# Fitting a minibinder to a bacterial reductase

Let's begin with a tyrosine. It sits on a strand of our target, 3-oxoacyl-[acyl-carrier protein] reductase from Bacillaceae, amid helices that mix hydrophobic and charged side chains. Every structure and every effect on binding we discuss comes from computation rather than experiment.

Here is the target: MVDHTEEEWEQMIKGNLDAVFHLLKLTVPAMRSQQFGRIVNYGFQSANTAAGWINRAAFSAAKVGLVSLTKSIAYEEAEHGITANMVCPGDIIGEMKEATILESRKKHDPYTPIGRSGTGEDIARMVLFFCENKSDMITGTVVDVNGGLDVIHQQRK

And here is our starting minibinder, 94 residues long: MSDFELNVMAALATMLHQMVSAIMESDDDDDDEEEIRSIAKMILRILEEAGIDPEPFIDYMKEVLKKFSDPEFIQMARRVLAEIRKIAEERKRR

Here is the predicted structure of the unmutated complex.
Amino acid sequence: MVDHTEEEWEQMIKGNLDAVFHLLKLTVPAMRSQQFGRIVNYGFQSANTAAGWINRAAFSAAKVGLVSLTKSIAYEEAEHGITANMVCPGDIIGEMKEATILESRKKHDPYTPIGRSGTGEDIARMVLFFCENKSDMITGTVVDVNGGLDVIHQQRK
Amino acid sequence: MSDFELNVMAALATMLHQMVSAIMESDDDDDDEEEIRSIAKMILRILEEAGIDPEPFIDYMKEVLKKFSDPEFIQMARRVLAEIRKIAEERKRR
Repeated sequence: MVDHTEEEWEQMIKGNLDAVFHLLKLTVPAMRSQQFGRIVNYGFQSANTAAGWINRAAFSAAKVGLVSLTKSIAYEEAEHGITANMVCPGDIIGEMKEATILESRKKHDPYTPIGRSGTGEDIARMVLFFCENKSDMITGTVVDVNGGLDVIHQQRK
Repeated sequence: MSDFELNVMAALATMLHQMVSAIMESDDDDDDEEEIRSIAKMILRILEEAGIDPEPFIDYMKEVLKKFSDPEFIQMARRVLAEIRKIAEERKRR
């Protein structure tokens, strides 16, 4: 972390935390006027447990801060029919961002417990679910969409 | 445009923003074009699942970008939007 420039640090905070704040300032007033809104933010695997990331400390710090911001907005804006949630994808590699779940099932992924890579379809289904009118009971939630990564307590050897 | 479609577009604006920021974190310029295309494909996937035409989303994002001040971010975001349009047009020609 200390070997990063101040500019690198600022870039990550501005891009991953400040900009979401500014986007919400542009969008929330209209949602309040309509008494309806669906905010979906994006984290990373284990952001909800404040995980660090080797060589990406500024990024992970910004995303953990965004977890807190998501929960604050969820509570504060609920009276206006607004929900706020976060989707945390696992590893989605290259061509898998466009792939279907059926296509992903054709390739083995030994790093994911369910045996396949996450896809854009996996993320899309969660985003669209949060955006539905009937999803109003789900707010302040951080959901991992990663096929079982990091759900197990690691024992020392 | 329905409330559902507007919410999906706002969620996609957040996704585009966060994915572009991840590209800019990397100093490896060699893969920018591939990553831009990958982001564009993921956004199009969500737009297709939601039944939203890409052009309204592109217009929406251009208005959002007017409120940003980081020229490098704005330029990269516009490259993603151009790629979205390019891929959507390619699919129409089929």

That tyrosine is the target's Y42. The binder's first helix runs along its strand, while the second lies against target K97, E98 and the helix around A124. Each trial makes several changes to the working design, meaning the best binder so far.

## Trial 1: M15→V and K92→R

The variant with M15→V and K92→R is predicted to bind far worse. In the first helix, M15 rests against target Y42, whereas valine only grazes target V40. Position 92, in the fourth helix, has no steady target contact either way, so we suspect that the short, branched valine cannot replace methionine's reach. We keep the starting design.

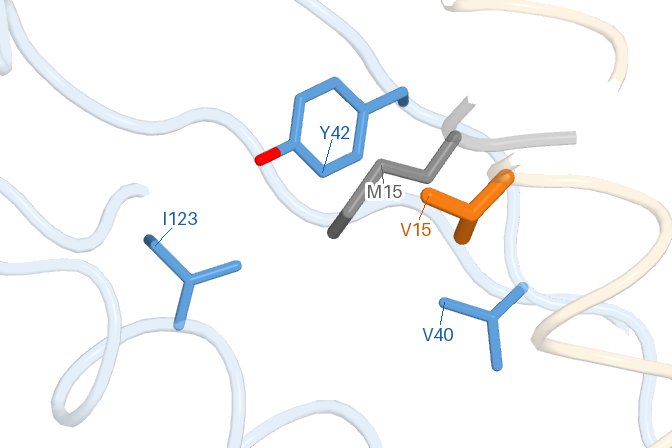
M15→V, with the old side chain gray, the new one orange, and target V40, Y42 and I123 blue. In every panel, a dashed line is a polar contact in that particular model; a bond that most other predictions lack is treated as absent in the text.

## Trial 2: E25→R, E49→Q and K67→L

Introducing E25→R, E49→Q and K67→L is expected to lower binding. Glutamine removes a negative charge beside target E121, and leucine keeps the third helix against target L26. In the first helix, however, position 25 leaves target M12 and merely brushes target Q11. These contacts don't settle which change is responsible, and we keep none.

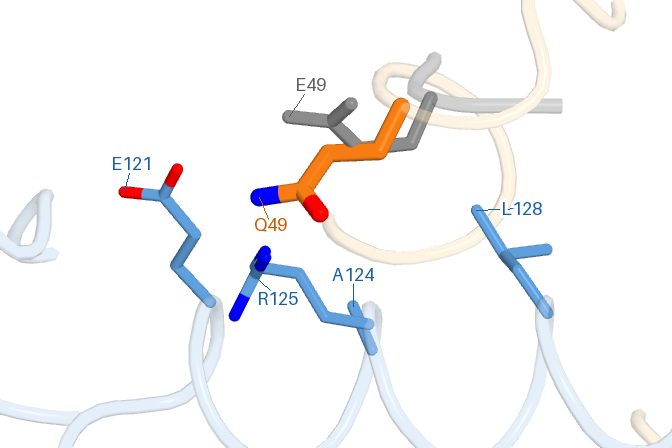
E49→Q beside target E121, A124, R125 and L128.

## Trial 3: A11→I, M15→F and R91→K

Together, A11→I, M15→F and R91→K appear severely detrimental to modelled binding. Beforehand, binder A11 and M15 lie against target V40 and Y42, and binder R91 forms a salt bridge with target E98. Afterwards, the binder cannot be placed with confidence. Bulkier side chains may crowd the strand, but that is only an inference. We drop all three.

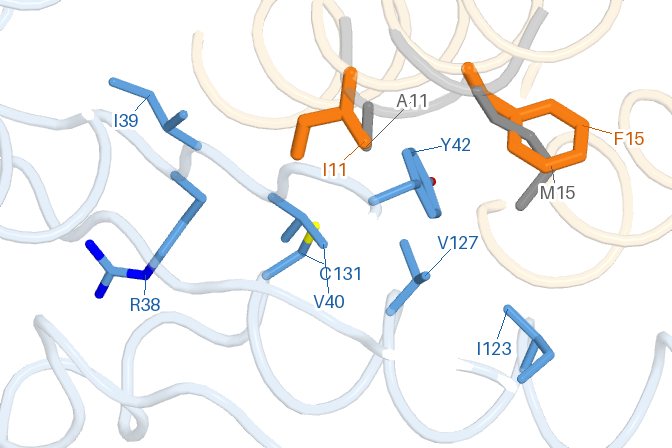
A11→I and M15→F, with target residues including V40, Y42 and V127.

## Trial 4: D3→H, H17→Q and S38→F

With D3→H, H17→Q and S38→F, predicted binding is essentially unchanged. Histidine adds contact with target Q34, glutamine gains a hydrogen bond to the backbone of target G15, and phenylalanine meets target K97 as serine did. Losses elsewhere, including binder R91's salt bridge, may offset the gains. The working design stays.

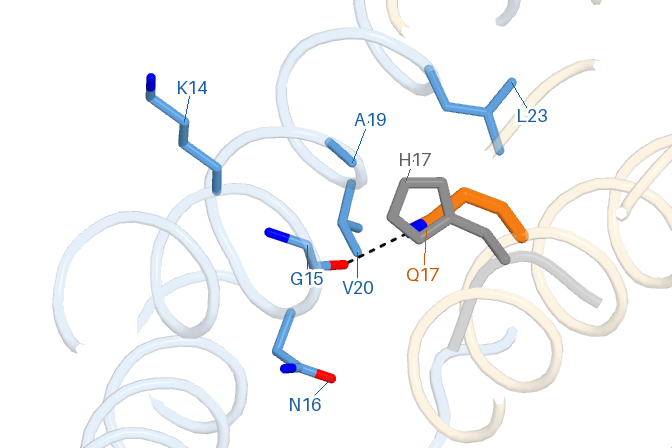
H17→Q near target G15, A19 and L23.

## Trial 5: N7→Q, R45→V and A50→T

Note that with N7→Q, R45→V and A50→T in place, we expect weaker binding. In the first helix, glutamine preserves asparagine's hydrogen bond to the backbone of target R38 but loses target C131. In the second, valine gives up target G120, while threonine stays on target L128. Either loss could matter, and we discard the set.

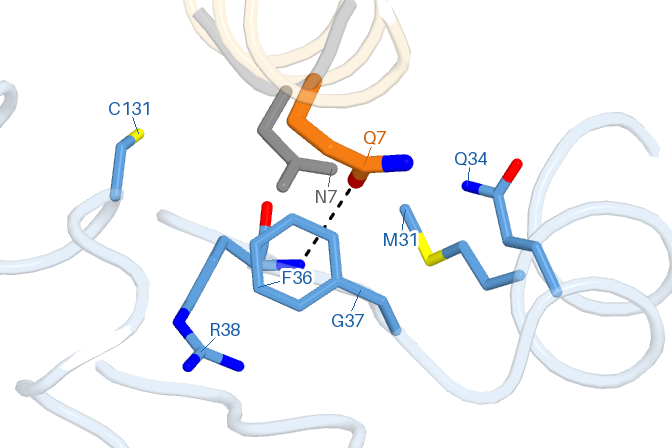
N7→Q beside target F36, G37, R38 and C131.

## Trial 6: D3→P, E25→D and K41→P

The variant carrying D3→P, E25→D and K41→P binds worse, by prediction. Position 3 still touches target F36, and aspartate gains a salt bridge to target R56. But position 41 loses its salt bridge to target E98, and proline, lacking a backbone amide hydrogen, may also unsettle the second helix. Nothing carries forward.

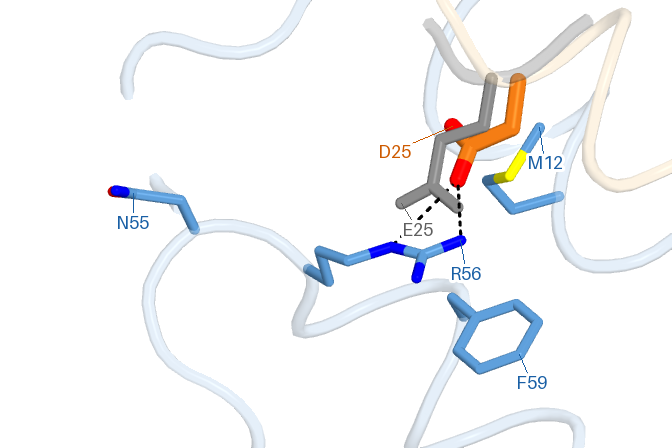
E25→D near target M12, R56 and F59.

## Trial 7: D3→R and M42→F

Introducing D3→R and M42→F lowers computed binding. Arginine lies against target F36, just as aspartate did. In the second helix, phenylalanine retains methionine's contact with target K97 and adds target G120. The contacts don't explain the decline, and we stay with the starting design.

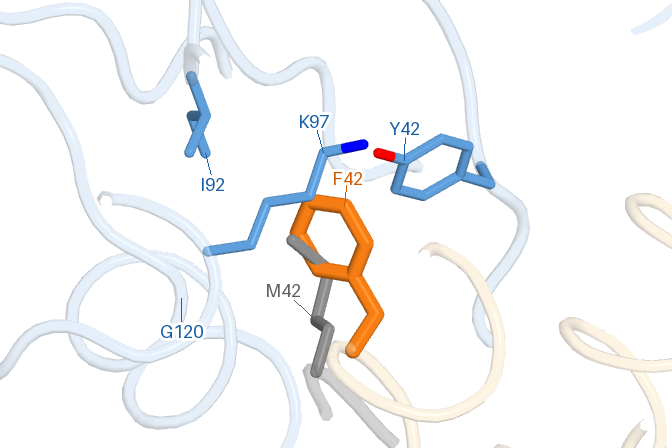
M42→F among target Y42, I92, K97 and G120.

## Trial 8: N7→G and A10→Q

N7→G with A10→Q appears strongly beneficial to predicted binding. Glycine gives up most of asparagine's packing, along with its hydrogen bond to the backbone of target R38. One helical turn along, where alanine had no steady contact, glutamine takes over bonding to that backbone. It also hydrogen-bonds to target Q34 and lies against target M31 and G37.

Nearby, binder D3 gains a hydrogen bond to target N133. Perhaps glycine makes room for the helix to settle while glutamine anchors it, though we cannot separate their contributions. Both enter the working design.

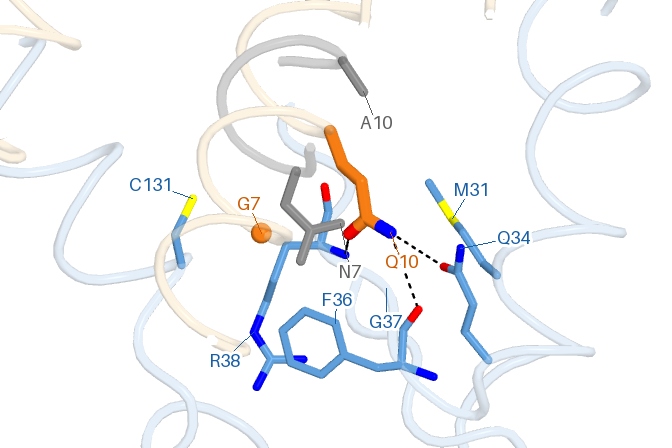
N7→G and A10→Q facing target M31, Q34, F36, G37 and R38.

## Trial 9: G7→V and D27→Y

In modelled binding, the variant with G7→V and D27→Y is impaired. Valine restores packing against target F36 through R38 and C131, yet binder D3 loses target N133 and binder Q10 loses target M31. The tyrosine, in a loop, finds no steady partner. Filling the space at position 7 may displace its neighbours, so we keep neither change.

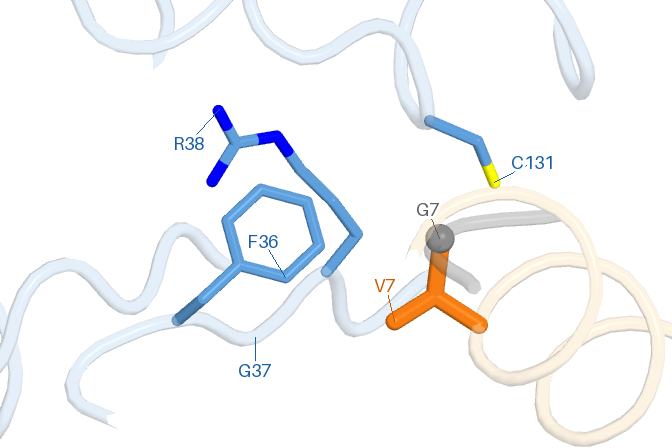
G7→V beside target F36, G37, R38 and C131.

## Trial 10: F4→H, S21→N and E49→P

With F4→H, S21→N and E49→P in place, we expect much the same binding. Histidine keeps target E132 but loses phenylalanine's contacts with target L128 and C131. Position 21 remains marginal, while proline removes the like charge near target E121 and itself meets target L128. The effects may cancel, and the working design stands.

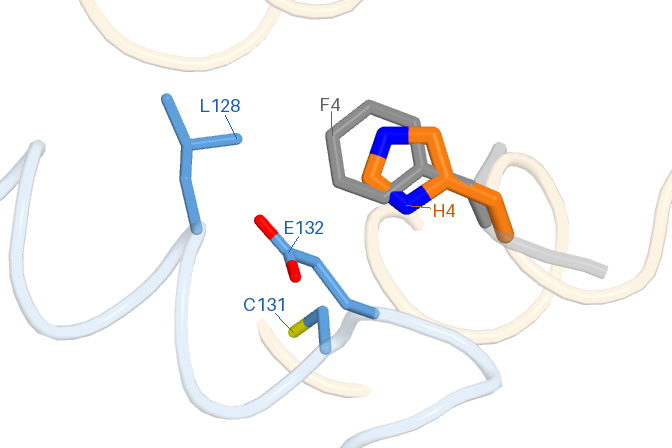
F4→H near target L128, C131 and E132.

## Trial 11: Q10→R and E25→D

The variant with Q10→R and E25→D is predicted to bind worse. Arginine still reaches target M31 and Q34, but glutamine's hydrogen bond to the backbone of target R38 disappears. Position 25 shifts from target Q11, K14 and G15 to target M12 and N16. The lost strand bond is a plausible cause, and we retain neither change.

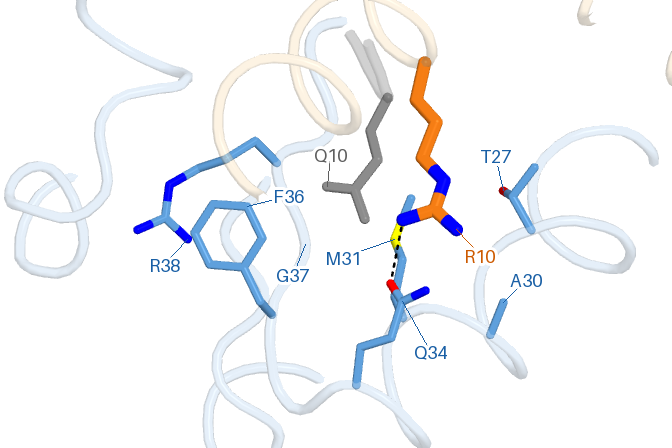
Q10→R near target M31, Q34 and R38.

## Trial 12: E25→R and M42→K

Introducing E25→R and M42→K leaves computed binding about where it was. Arginine touches target Q11, K14 and G15 as glutamate did, despite the reversed charge. Lysine abandons methionine's packing against target G120 and I123 and sits near the like-charged target K97. Both positions seem tolerant here, but the working design stays.

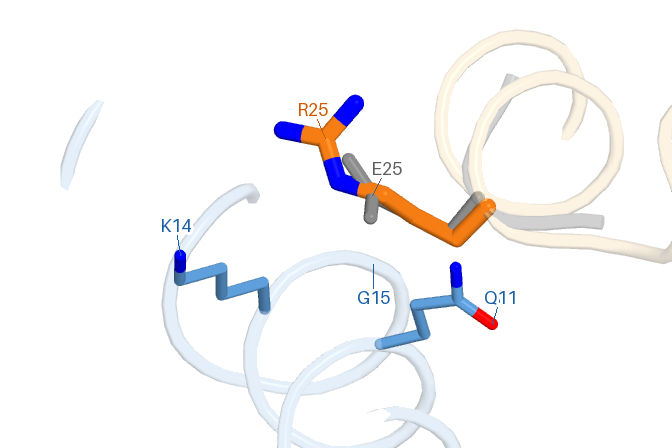
E25→R beside target Q11, K14 and G15.

## Trial 13: G7→Q and Q10→M

G7→Q with Q10→M appears detrimental to predicted binding. The hydrogen bond to the backbone of target R38 moves back to position 7. Methionine rests against target T27 and M31 but cannot reproduce glutamine's polar contacts, and binder D3 again loses target N133. It seems to matter which position supplies the strand bond. We keep G7 and Q10.

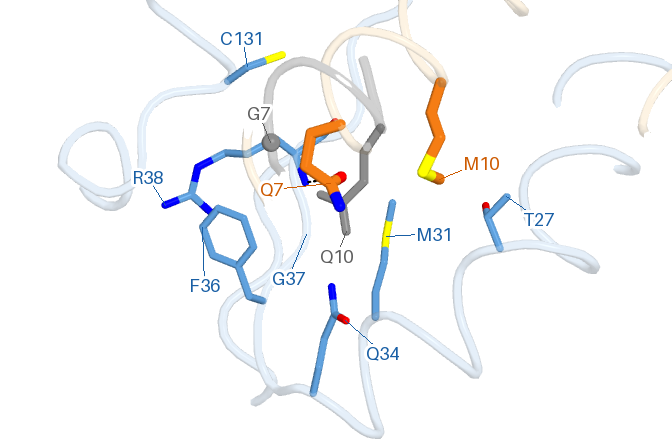
G7→Q and Q10→M near target T27, M31, Q34 and R38.

## Trial 14: T14→F, A22→D and S26→L

In predicted binding, the variant with T14→F, A22→D and S26→L is improved. All three sit in the first helix. Threonine touched only target L23, whereas phenylalanine spreads across target V20, L23, L24 and I39, a hydrophobic patch suited to its ring.

Where alanine hardly reached the target, aspartate meets target F59 and forms a salt bridge with target K63. Position 26 has no steady contact either way. The ring and the charge pair may both help, and all three changes enter the working design.

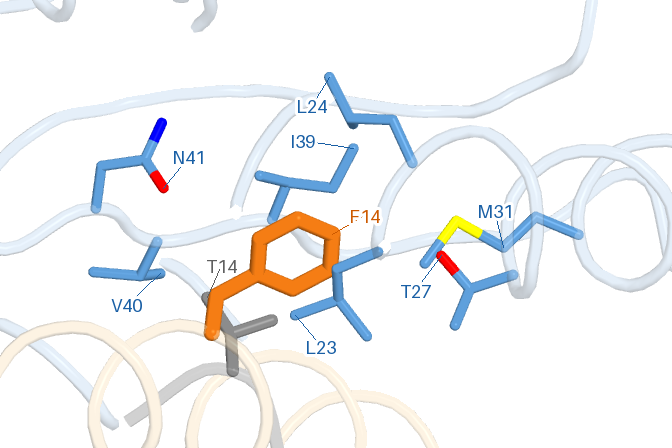
T14→F among target residues including L23, L24 and I39.

## Trial 15: F4→M and I46→G

With F4→M and I46→G in place, we expect weaker binding. Methionine keeps phenylalanine's partners, target L128, C131 and E132. Glycine, though, nearly abandons the patch that isoleucine covered at target A124, V127 and L128, and binder A11 and M15 lose contacts too. Removing this hydrophobic support from the second helix is the likelier cause. We keep neither change.

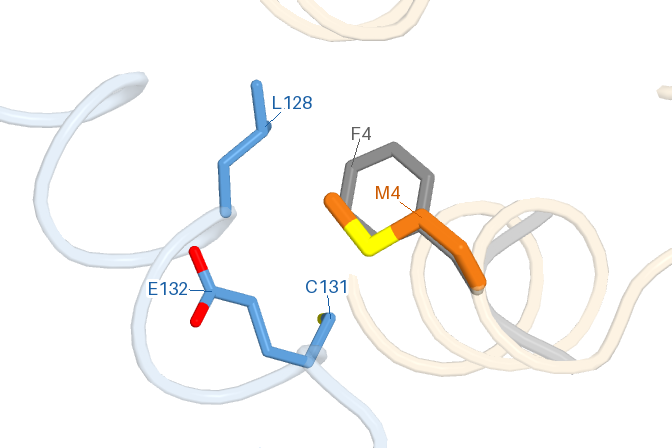
F4→M beside target L128, C131 and E132.

## Trial 16: Q10→K and D22→P

The variant with Q10→K and D22→P is predicted to bind far worse. Lysine touches target M31 and bonds to target Q34 but, like arginine earlier, misses the backbone of target R38. Proline loses aspartate's contacts with target F59 and K63 and may distort the first helix. That helix plausibly loosens in both places, so we discard the pair.

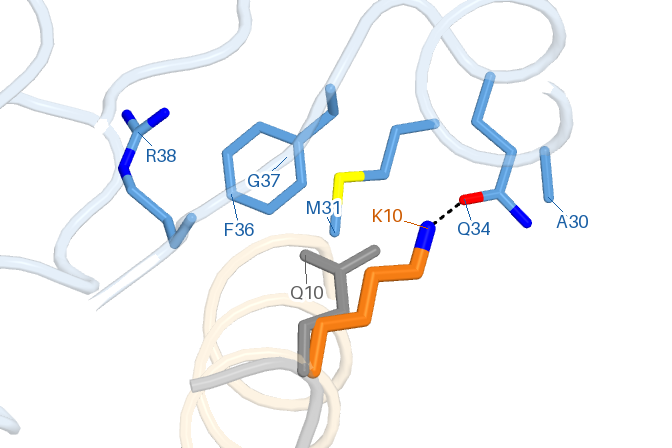
Q10→K near target M31, Q34 and R38.

## Trial 17: E25→S, M42→F and R45→M

Introducing E25→S, M42→F and R45→M leaves modelled binding roughly intact. Serine loses the salt bridge to target R56, while phenylalanine preserves packing against target G120 and I123. Methionine gives up arginine's hydrogen bonds to the backbone of target E98 and A99 but rests against target E98 and E121. Those polar contacts seem dispensable in this combination, and the working design stands.

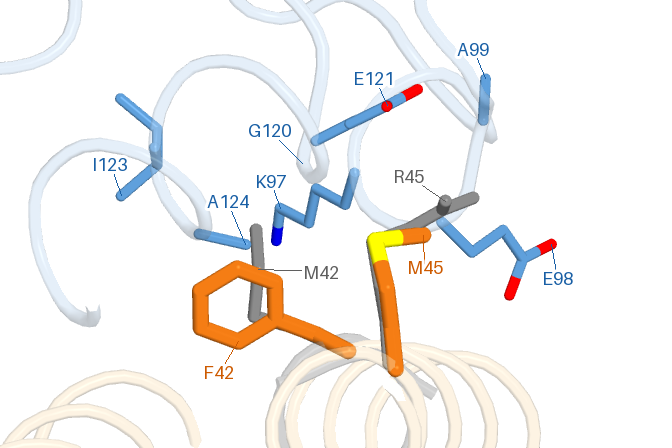
R45→M and M42→F near target E98, A99, G120, E121 and I123.

## The final design

Our best design comes from trial 14 and carries N7→G, A10→Q, T14→F, A22→D and S26→L. It is predicted to bind far better than the start, with a confidently modelled interface.

Here is its sequence: MSDFELGVMQALAFMLHQMVSDIMELDDDDDDEEEIRSIAKMILRILEEAGIDPEPFIDYMKEVLKKFSDPEFIQMARRVLAEIRKIAEERKRR

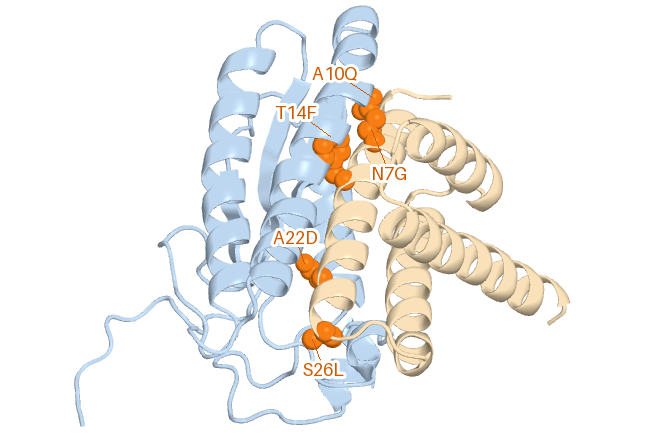
The final complex, with the target pale blue, the binder pale orange, and side chains that differ from the start as orange spheres.

## What this target wants

The predictions favor a first helix fitted closely to the target's strand. They prefer glycine at binder position 7 paired with glutamine at 10, which bonds to the backbone of target R38. Further along, they favor an aromatic ring at 14 for the hydrophobic patch around target L23, together with an acid at 22 facing target K63. These gains come in groups, so no single change earns the credit.

They also favor keeping the binder's small A11 and flexible M15 against target V40 and Y42, and its hydrophobic I46 against target A124, V127 and L128. Binder Q18 hydrogen-bonds to the strand as well, though no trial tests it. Binder positions 4, 25, 42, 45 and 49 each accept substitution in some combination.

What should we avoid? The predictions disfavor variants that refill binder position 7, replace Q10 with a basic or hydrophobic residue, enlarge 11 and 15 together, shorten 15, strip the side chain from 46, or put proline at 22 or 41.